A proline, flanked in sequence by a phenylalanine and a leucine, marks where a strand gives way to a helix in our target, a PH domain-containing protein from Hyphomicrobiales. Our binder is a nanobody. All structures and binding effects here are computed, not measured, and may be mistaken.

Target sequence: MASIQEAPSKLVLKAGSTTLTFDKDSGKAILQQKMLLWNKKPVEFPLSEIDDIAVKSDVDGMSGAPIHHSVMHRRNGEITVLTTEEAKDAAETVKKLRGFVGLQS

Starting nanobody: QVQLQESGGGLVQPGGSLRLSCAASGSTSSIDAMGWYRQVPGKERELVATIGRSGRAVFADSARGRFTISRGNAKNTVYLQMNNLKPEDTAVYYCWSYSDSSGTEGTWGQGTQVTVSS

This is the structural model for those sequences.
Amino acid sequence: MASIQEAPSKLVLKAGSTTLTFDKDSGKAILQQKMLLWNKKPVEFPLSEIDDIAVKSDVDGMSGAPIHHSVMHRRNGEITVLTTEEAKDAAETVKKLRGFVGLQS
Amino acid sequence: QVQLQESGGGLVQPGGSLRLSCAASGSTSSIDAMGWYRQVPGKERELVATIGRSGRAVFADSARGRFTISRGNAKNTVYLQMNNLKPEDTAVYYCWSYSDSSGTEGTWGQGTQVTVSS
């Protein structure tokens, strides 16, 4: 469901209605998310504002199934970039994103 | 509004070092990140390094290992230490600041020239 395309200075994650780009040449992250009825305005912020990227696990309140989120933590809030029932997919996404921006495992 | 003042540029021989400073004034409490970009004539500005409020830094590949970035929080100042300078480091270096509340463009300084030549 999620795809990551990676080049030396640019990483693009596409997951559902979310497109996340990390661009080392500009030093910025670009986040585009679609809402059901409209597109959210793209959000740009410096890569250095990302304090952590981690898995957040929970149980879906409607179905009771396990659910896993790949989450970027910023001082001004967190952004979920992938939601999946597959724990390993959330973890692999976190690993690739962390490696690209230079966060320790 | 935030105003940025760069200093520390100049002429240096290959292998030399320079330390750039940037002081922010004005509405500085909202600054979320500061950093440095550079521009060679005829090319777009490119990242050198940025540093966030937590102290985490991001470097362009060309700067990693040779440059360090630090932040003097009491003075709202960012520093770029440039070591082992090469002729391809010649550029105008711009201080940059970013705030979530002020939008995605950020604020630029006037620039300081760094020239690496024998």

Numbering is sequential along each chain, with no antibody scheme. Substitutions are always in the binder, and the parent is the best design so far.

## Trial 1

The starting design has no reliable pose, so we cannot say what its residues touch. Does I51E/W96R/D100E, spanning CDR2 and CDR3, leave predicted binding unchanged?

Prediction: No, binding goes down. The pose stays uncertain, so contacts offer no explanation.

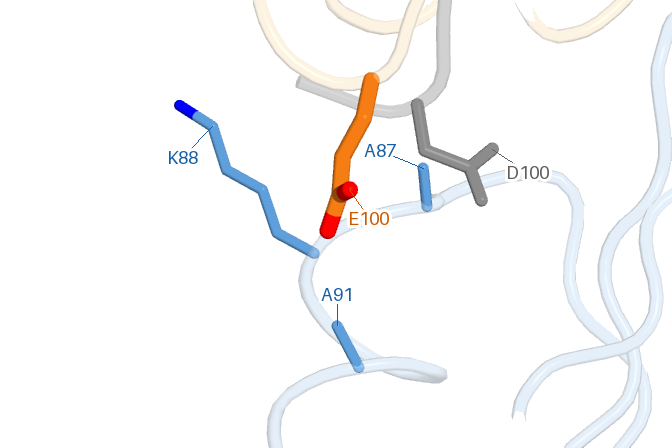
D100E near target A87, K88 and A91, with the parent overlaid on the variant's pose; old side chains are gray, new ones orange and target residues blue. Each close-up shows one of several predicted models, with close polar atoms joined by dashes; the description keeps to bonds found in a majority of the models.

## Trial 2

G52I/R56K/T104V changes two CDR2 residues and one in CDR3, none with known contacts. Which is expected to bind more tightly, variant or parent?

Prediction: The parent. The variant also fails to settle on the target.

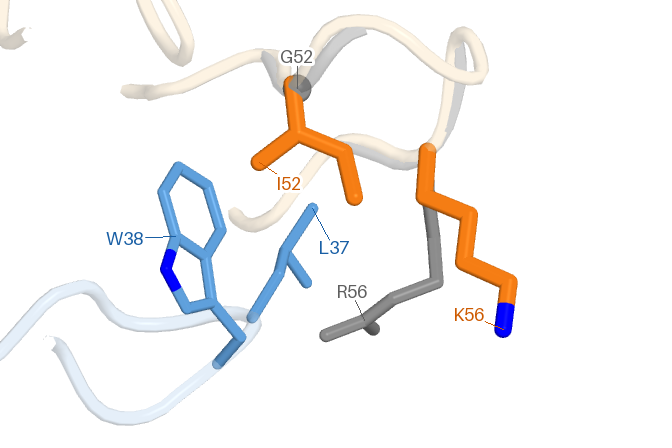
R56K and G52I near target L37 and W38, with the parent overlaid on the variant's pose.

## Trial 3

D100S/S101T/T104G removes a charge and some bulk from the still unplaced CDR3. Can this variant out-bind the parent in the model?

Prediction: No, it falls short. No dependable interface appears to tell us why.

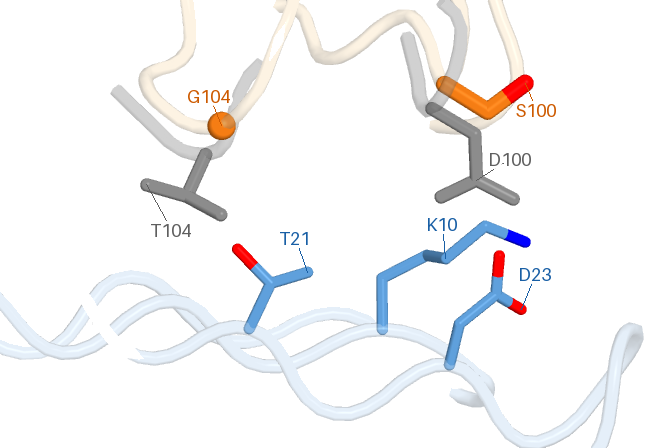
D100S and T104G near target K10, T21 and D23, with the parent overlaid on the variant's pose.

## Trial 4

G52L gives a CDR2 glycine, with no known partner, a hydrophobic side chain. Is the variant predicted to hold on as well as before?

Prediction: No, it holds on less well. Its placement is uncertain, though both leucine and isoleucine here have now accompanied losses.

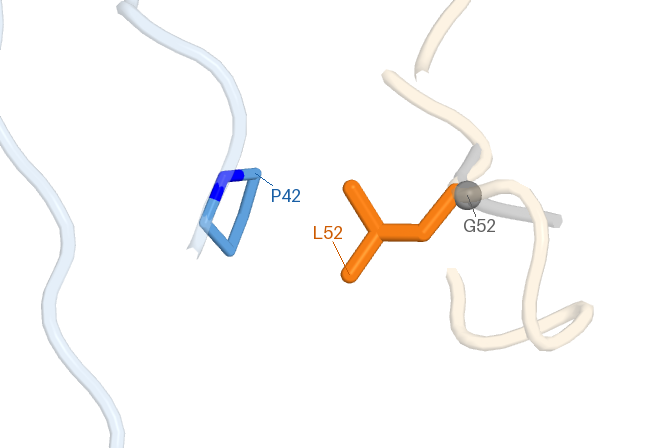
G52L near target P42, with the parent overlaid on the variant's pose.

## Trial 5

D32T/G52A/R53Q removes a charge each from CDR1 and CDR2 and adds a methyl at 52, all at positions without established contacts. Is the computed effect neutral?

Prediction: No, it is detrimental. Again there is no trustworthy pose, and the starting design remains the parent.

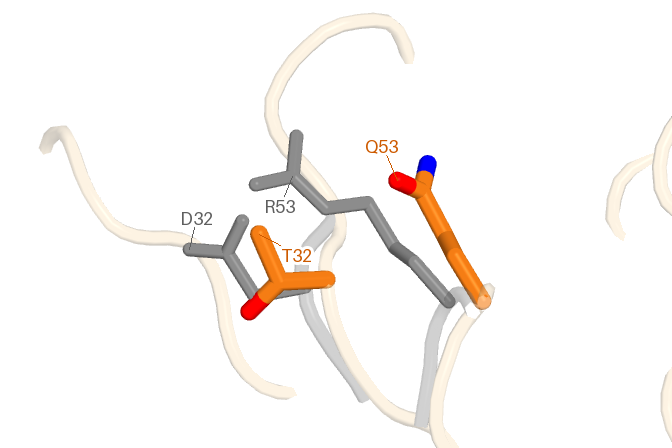
D32T and R53Q, with the parent overlaid on the variant's pose and no target residue close enough to draw.

## Trial 6

I51Q/R53Y/V58F brings two aromatic rings and an amide into CDR2, whose partners are unknown. Does it leave predicted binding unchanged?

Prediction: No, binding goes up greatly, and a well-defined pose emerges. F58 rests against target K24, G27, L47 and S48. Y53 lies on target R75, while Q51 only grazes target S48. The rings plausibly supply broad surfaces for packing, though no substitution is isolated. This variant becomes the parent.

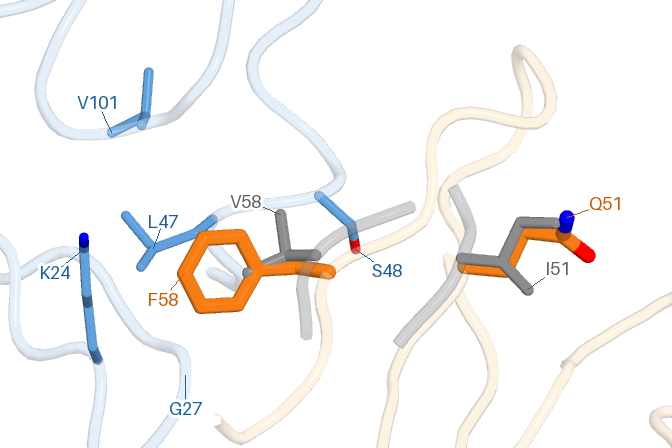
V58F and I51Q with target K24, G27, L47, S48 and V101.

## Trial 7

E105W replaces a CDR3 glutamate that sits near another negative charge, target E44. Which is expected to bind more tightly, variant or parent?

Prediction: The variant. W105 spreads across target K28, E44, F45 and P46, probably both relieving repulsion and burying surface. The gain comes despite lost contacts between binder L47, G52 and T104 and target G27, S48 and E44, respectively. We carry W105 forward.

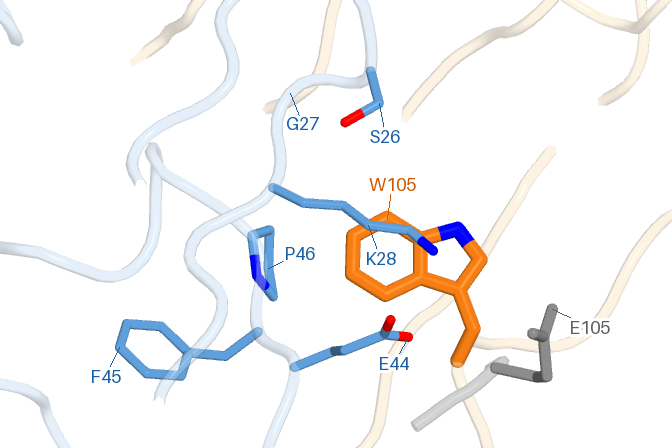
E105W with target S26, G27, K28, E44, F45 and P46.

## Trial 8

T50N alters a CDR2 threonine that hydrogen-bonds to target S48. Can the variant out-bind the parent in the model?

Prediction: No, it roughly ties. Asparagine makes a hydrogen bond to the same serine, which may explain the tolerance. The backbone of binder G52 regains its bond to target S48, while F58 loses touch with target K24. We keep T50.

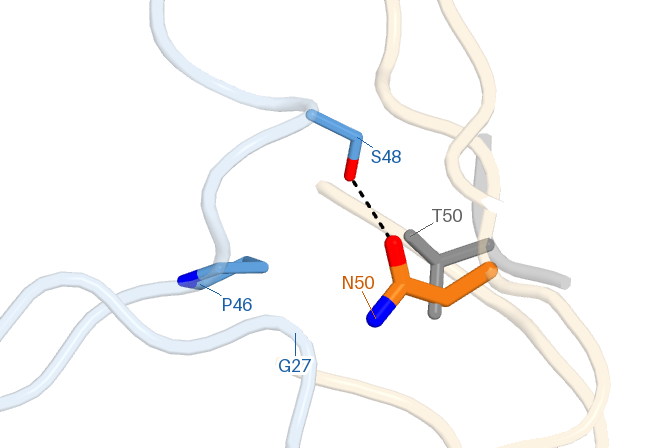
T50N with target G27, P46 and S48.

## Trial 9

T50R/G52Q/Y98W enlarges three residues. T50 bonds to target S48, and G52 brushes it. In CDR3, Y98 bonds to the backbone of target E44 and covers target F45 and P46. Is the variant predicted to hold on as well?

Prediction: No, it holds on far less well and has no reliable pose. Crowding around target S48 is possible, but the three effects cannot be separated here.

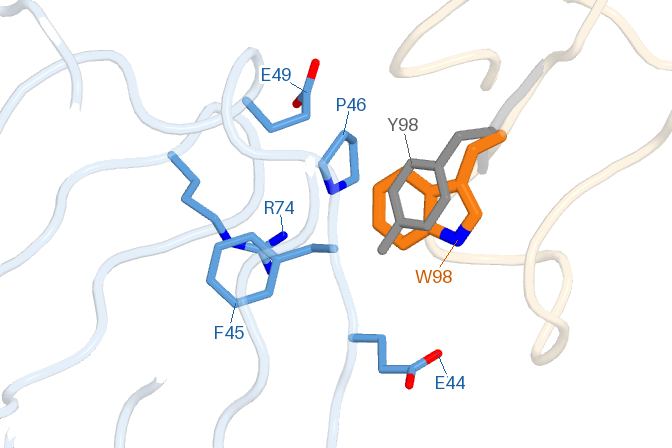
Y98W overlaid on the parent's pose, with target E44, F45, P46, E49 and R74.

## Trial 10

D32K reverses a CDR1 charge. D32 forms a salt bridge with target R75 and a hydrogen bond with target N76, but lies near the like-charged target E49. Is the computed effect neutral?

Prediction: No, it is severely detrimental. The binder shifts to another pose, where K32 pairs with target D58, bonds to the backbone of target V59, and rests on that valine and target G61. Losing the attraction to target R75 probably undermines the original arrangement.

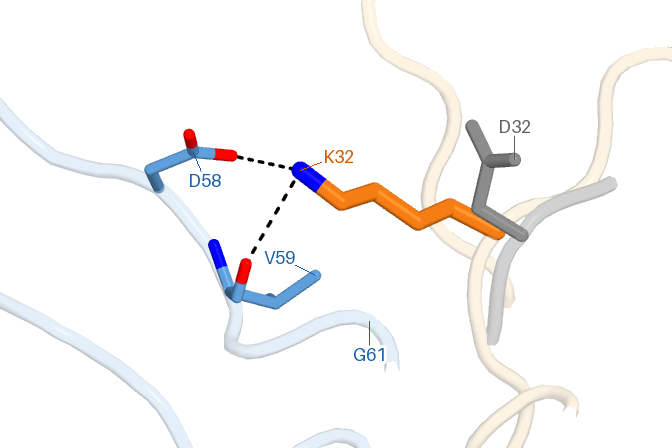
D32K with target D58, V59 and G61, with the parent overlaid on the variant's pose.

## Trial 11

Q51Y puts a ring where CDR2's glutamine only skims target S48. Does it leave predicted binding unchanged?

Prediction: No, binding drops sharply and the pose becomes uncertain. So slight a contact does not explain the loss.

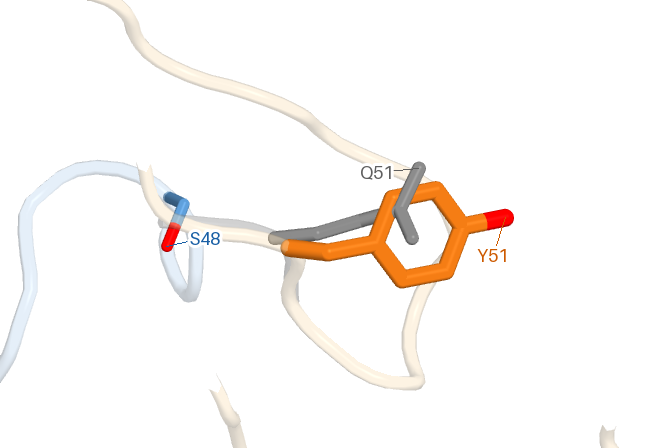
Q51Y overlaid on the parent's pose, with target S48.

## Trial 12

Y53W/S54K/R56L reworks CDR2. Y53 lies on target R75, and S54 hydrogen-bonds to target D51. R56 bonds to the backbone of target L47 and V101 and leans on target L103. Which is expected to bind more tightly, variant or parent?

Prediction: The parent. W53 and L56 keep their packing partners, and K54 rests on target D51, but the hydrogen bonds from 54 and 56 disappear. Y98 also loses its bond to target E44, and D100 its packing on target N76. The missing bonds are a likely cost, since a leucine side chain cannot donate any.

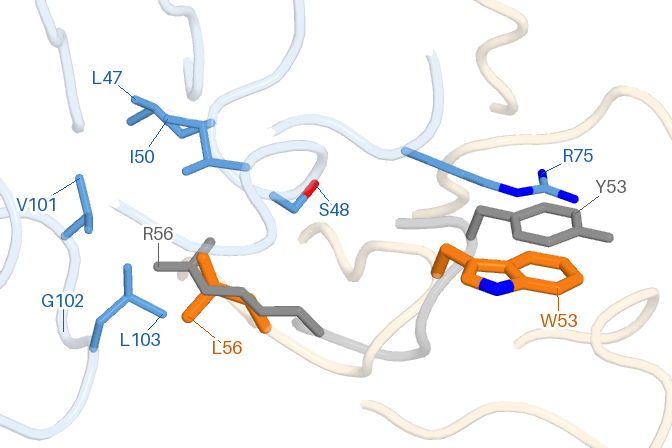
R56L and Y53W with target L47, S48, I50, R75, V101, G102 and L103.

## Trial 13

R56M/W96F/Y98K changes the arginine that bonds to the target backbone, along with two CDR3 rings: W96 on target P46, and Y98 on target E44, F45 and P46. Can the variant out-bind the parent in the model?

Prediction: No, it falls far short, with no settled pose. Giving up hydrogen bonds and aromatic surface together may weaken both loops at once.

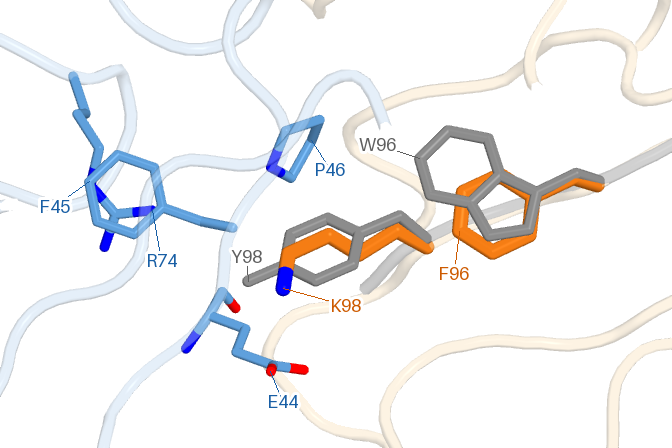
Y98K and W96F overlaid on the parent's pose, with target E44, F45, P46 and R74.

## Trial 14

S54H/Y98W/D100E enlarges three contact residues. S54 bonds to target D51, and Y98 meets target E44, F45 and P46. D100 pairs with target R74 and touches target N76. Is the variant predicted to hold on as well?

Prediction: Yes, and even better. H54 keeps the bond while nestling against target D51 and R75. W98 gives up the bond to target E44 but covers target F45, P46 and E49. E100 retains the salt bridge and adds a hydrogen bond to target N76.

Elsewhere, binder L47 and G52 recover their contacts with target G27 and S48, and D32 no longer sits close to target E49. Each substitution seems to extend an existing interaction, but none earns the credit alone. W98's presence here suggests that trial 9's trouble lay at 50 or 52. This is the new parent.

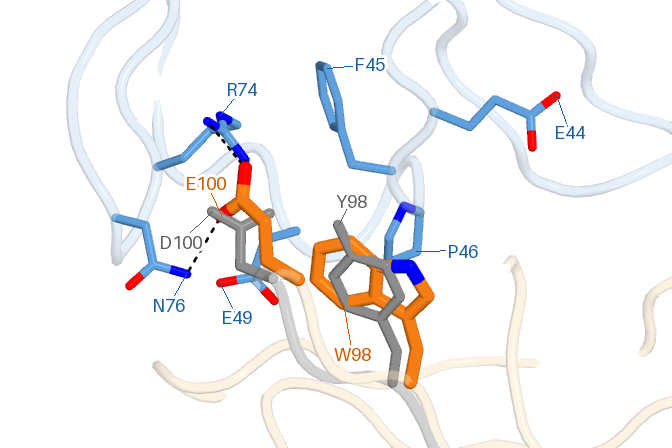
Y98W and D100E with target E44, F45, P46, E49, R74 and N76.

## Trial 15

Y53R/W98Y/W105E restores three starting residues. Y53 bonds to target E49 through its backbone, and both bonds to and lies on target R75. The tryptophans share target F45 and P46, with W98 also reaching target E49 and W105 target K28 and E44. Is the computed effect neutral?

Prediction: No, it is heavily detrimental, and the pose is no longer reliable. Aromatic surface shrinks, and like charges would probably face target R75 and E44.

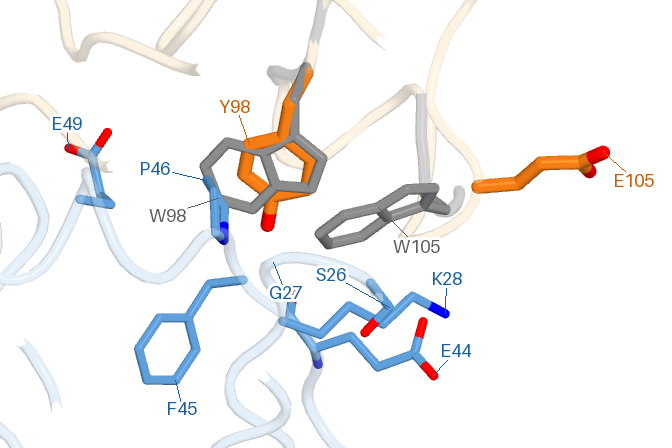
W105E and W98Y overlaid on the parent's pose, with target S26, G27, K28, E44, F45, P46 and E49.

## Trial 16

D32N keeps the shape but removes the charge of the aspartate paired with target R75. Does it leave predicted binding unchanged?

Prediction: No, binding falls steeply, with no dependable pose. Together with D32K, this suggests that the negative charge itself matters.

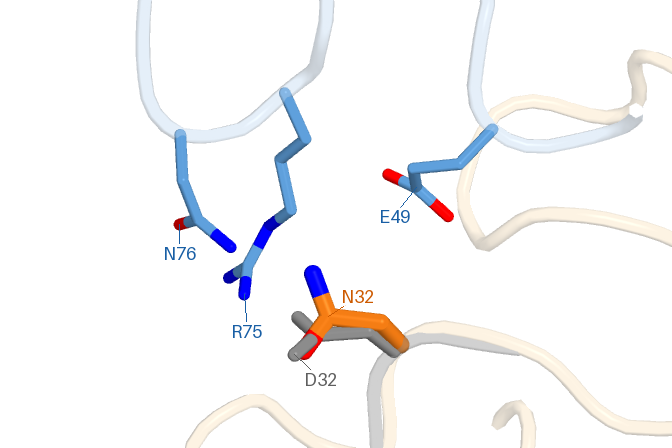
D32N overlaid on the parent's pose, with target E49, R75 and N76.

## Trial 17

T50P/G52N/F58R alters two residues that hydrogen-bond to target S48, plus the ring lying on target K24, L47, S48 and V101. Which is expected to bind more tightly, variant or parent?

Prediction: The parent, by a wide margin. The variant has no clear placement. Proline lacks threonine's hydroxyl, asparagine may crowd the glycine's position, and arginine probably suits the largely nonpolar patch poorly; any could contribute.

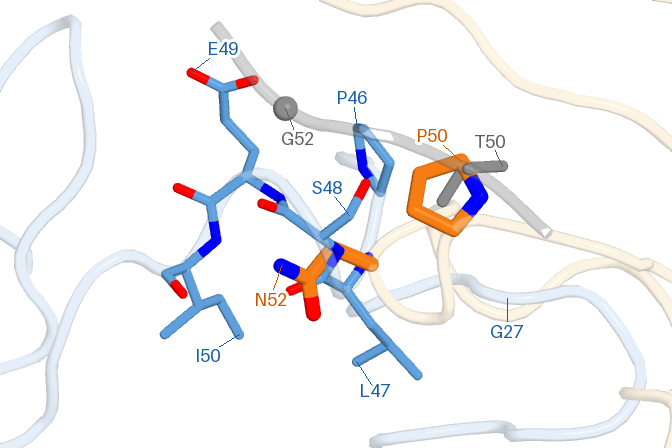
G52N and T50P overlaid on the parent's pose, with target G27, P46, L47, S48, E49 and I50.

## Trial 18

T50N/Q51Y/Y53L changes the threonine bonded to target S48, the glutamine grazing it, and the tyrosine engaging target E49 and R75. Can the variant out-bind the parent in the model?

Prediction: No, it falls short. N50 only brushes target G27, P46 and S48, Y51 skims that serine, and L53 finds no lasting partner. G52 loses its bond to target S48, while H54 and E100 lose their packing on target D51 and N76. Removing the ring at 53 plausibly contributes. A pose survives despite Y51, so trial 11 cannot mean that tyrosine never fits there.

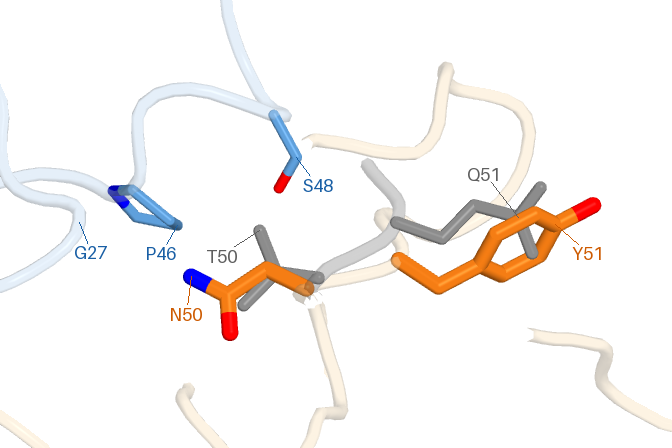
T50N and Q51Y with target G27, P46 and S48.

## What the target wants

The best design comes from trial 14. It carries I51Q/R53Y/S54H/V58F/Y98W/D100E/E105W, has a confidently modelled interface, and is predicted to bind far better than the start.

Final nanobody: QVQLQESGGGLVQPGGSLRLSCAASGSTSSIDAMGWYRQVPGKERELVATQGYHGRAFFADSARGRFTISRGNAKNTVYLQMNNLKPEDTAVYYCWSWSESSGTWGTWGQGTQVTVSS

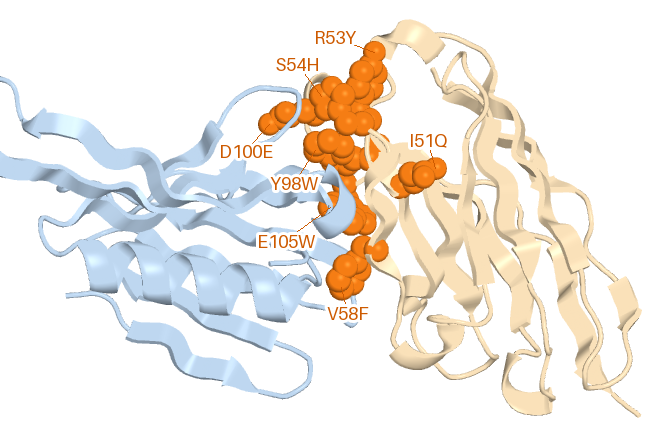
The final complex, with the target pale blue, the binder pale orange and side chains that differ from the start as orange spheres.

The predictions favor aromatic cover for target P46 and its neighbors, supplied by binder W96, W98 and W105. They also favor rings at 58, against target L47 and V101, and at 53, against target R75. Of these, only W105 is tested alone.

Around this packing, they favor acids at binder 32 and 100 for target R75 and R74, histidine at 54 for target D51, and arginine at 56 for the target backbone. Target S48 appears to suit a small hydrogen-bonding residue at 50 and glycine at 52. The unvaried framework also contributes, with binder Y37 and L47 bonding to the backbone of target S26 and D25, respectively.

The predictions argue against removing the negative charge at 32, placing an acid at 105, adding a side chain at 52, swapping glutamine for tyrosine at 51, or trading the interface's rings and backbone hydrogen bonds for side chains that cannot replace them.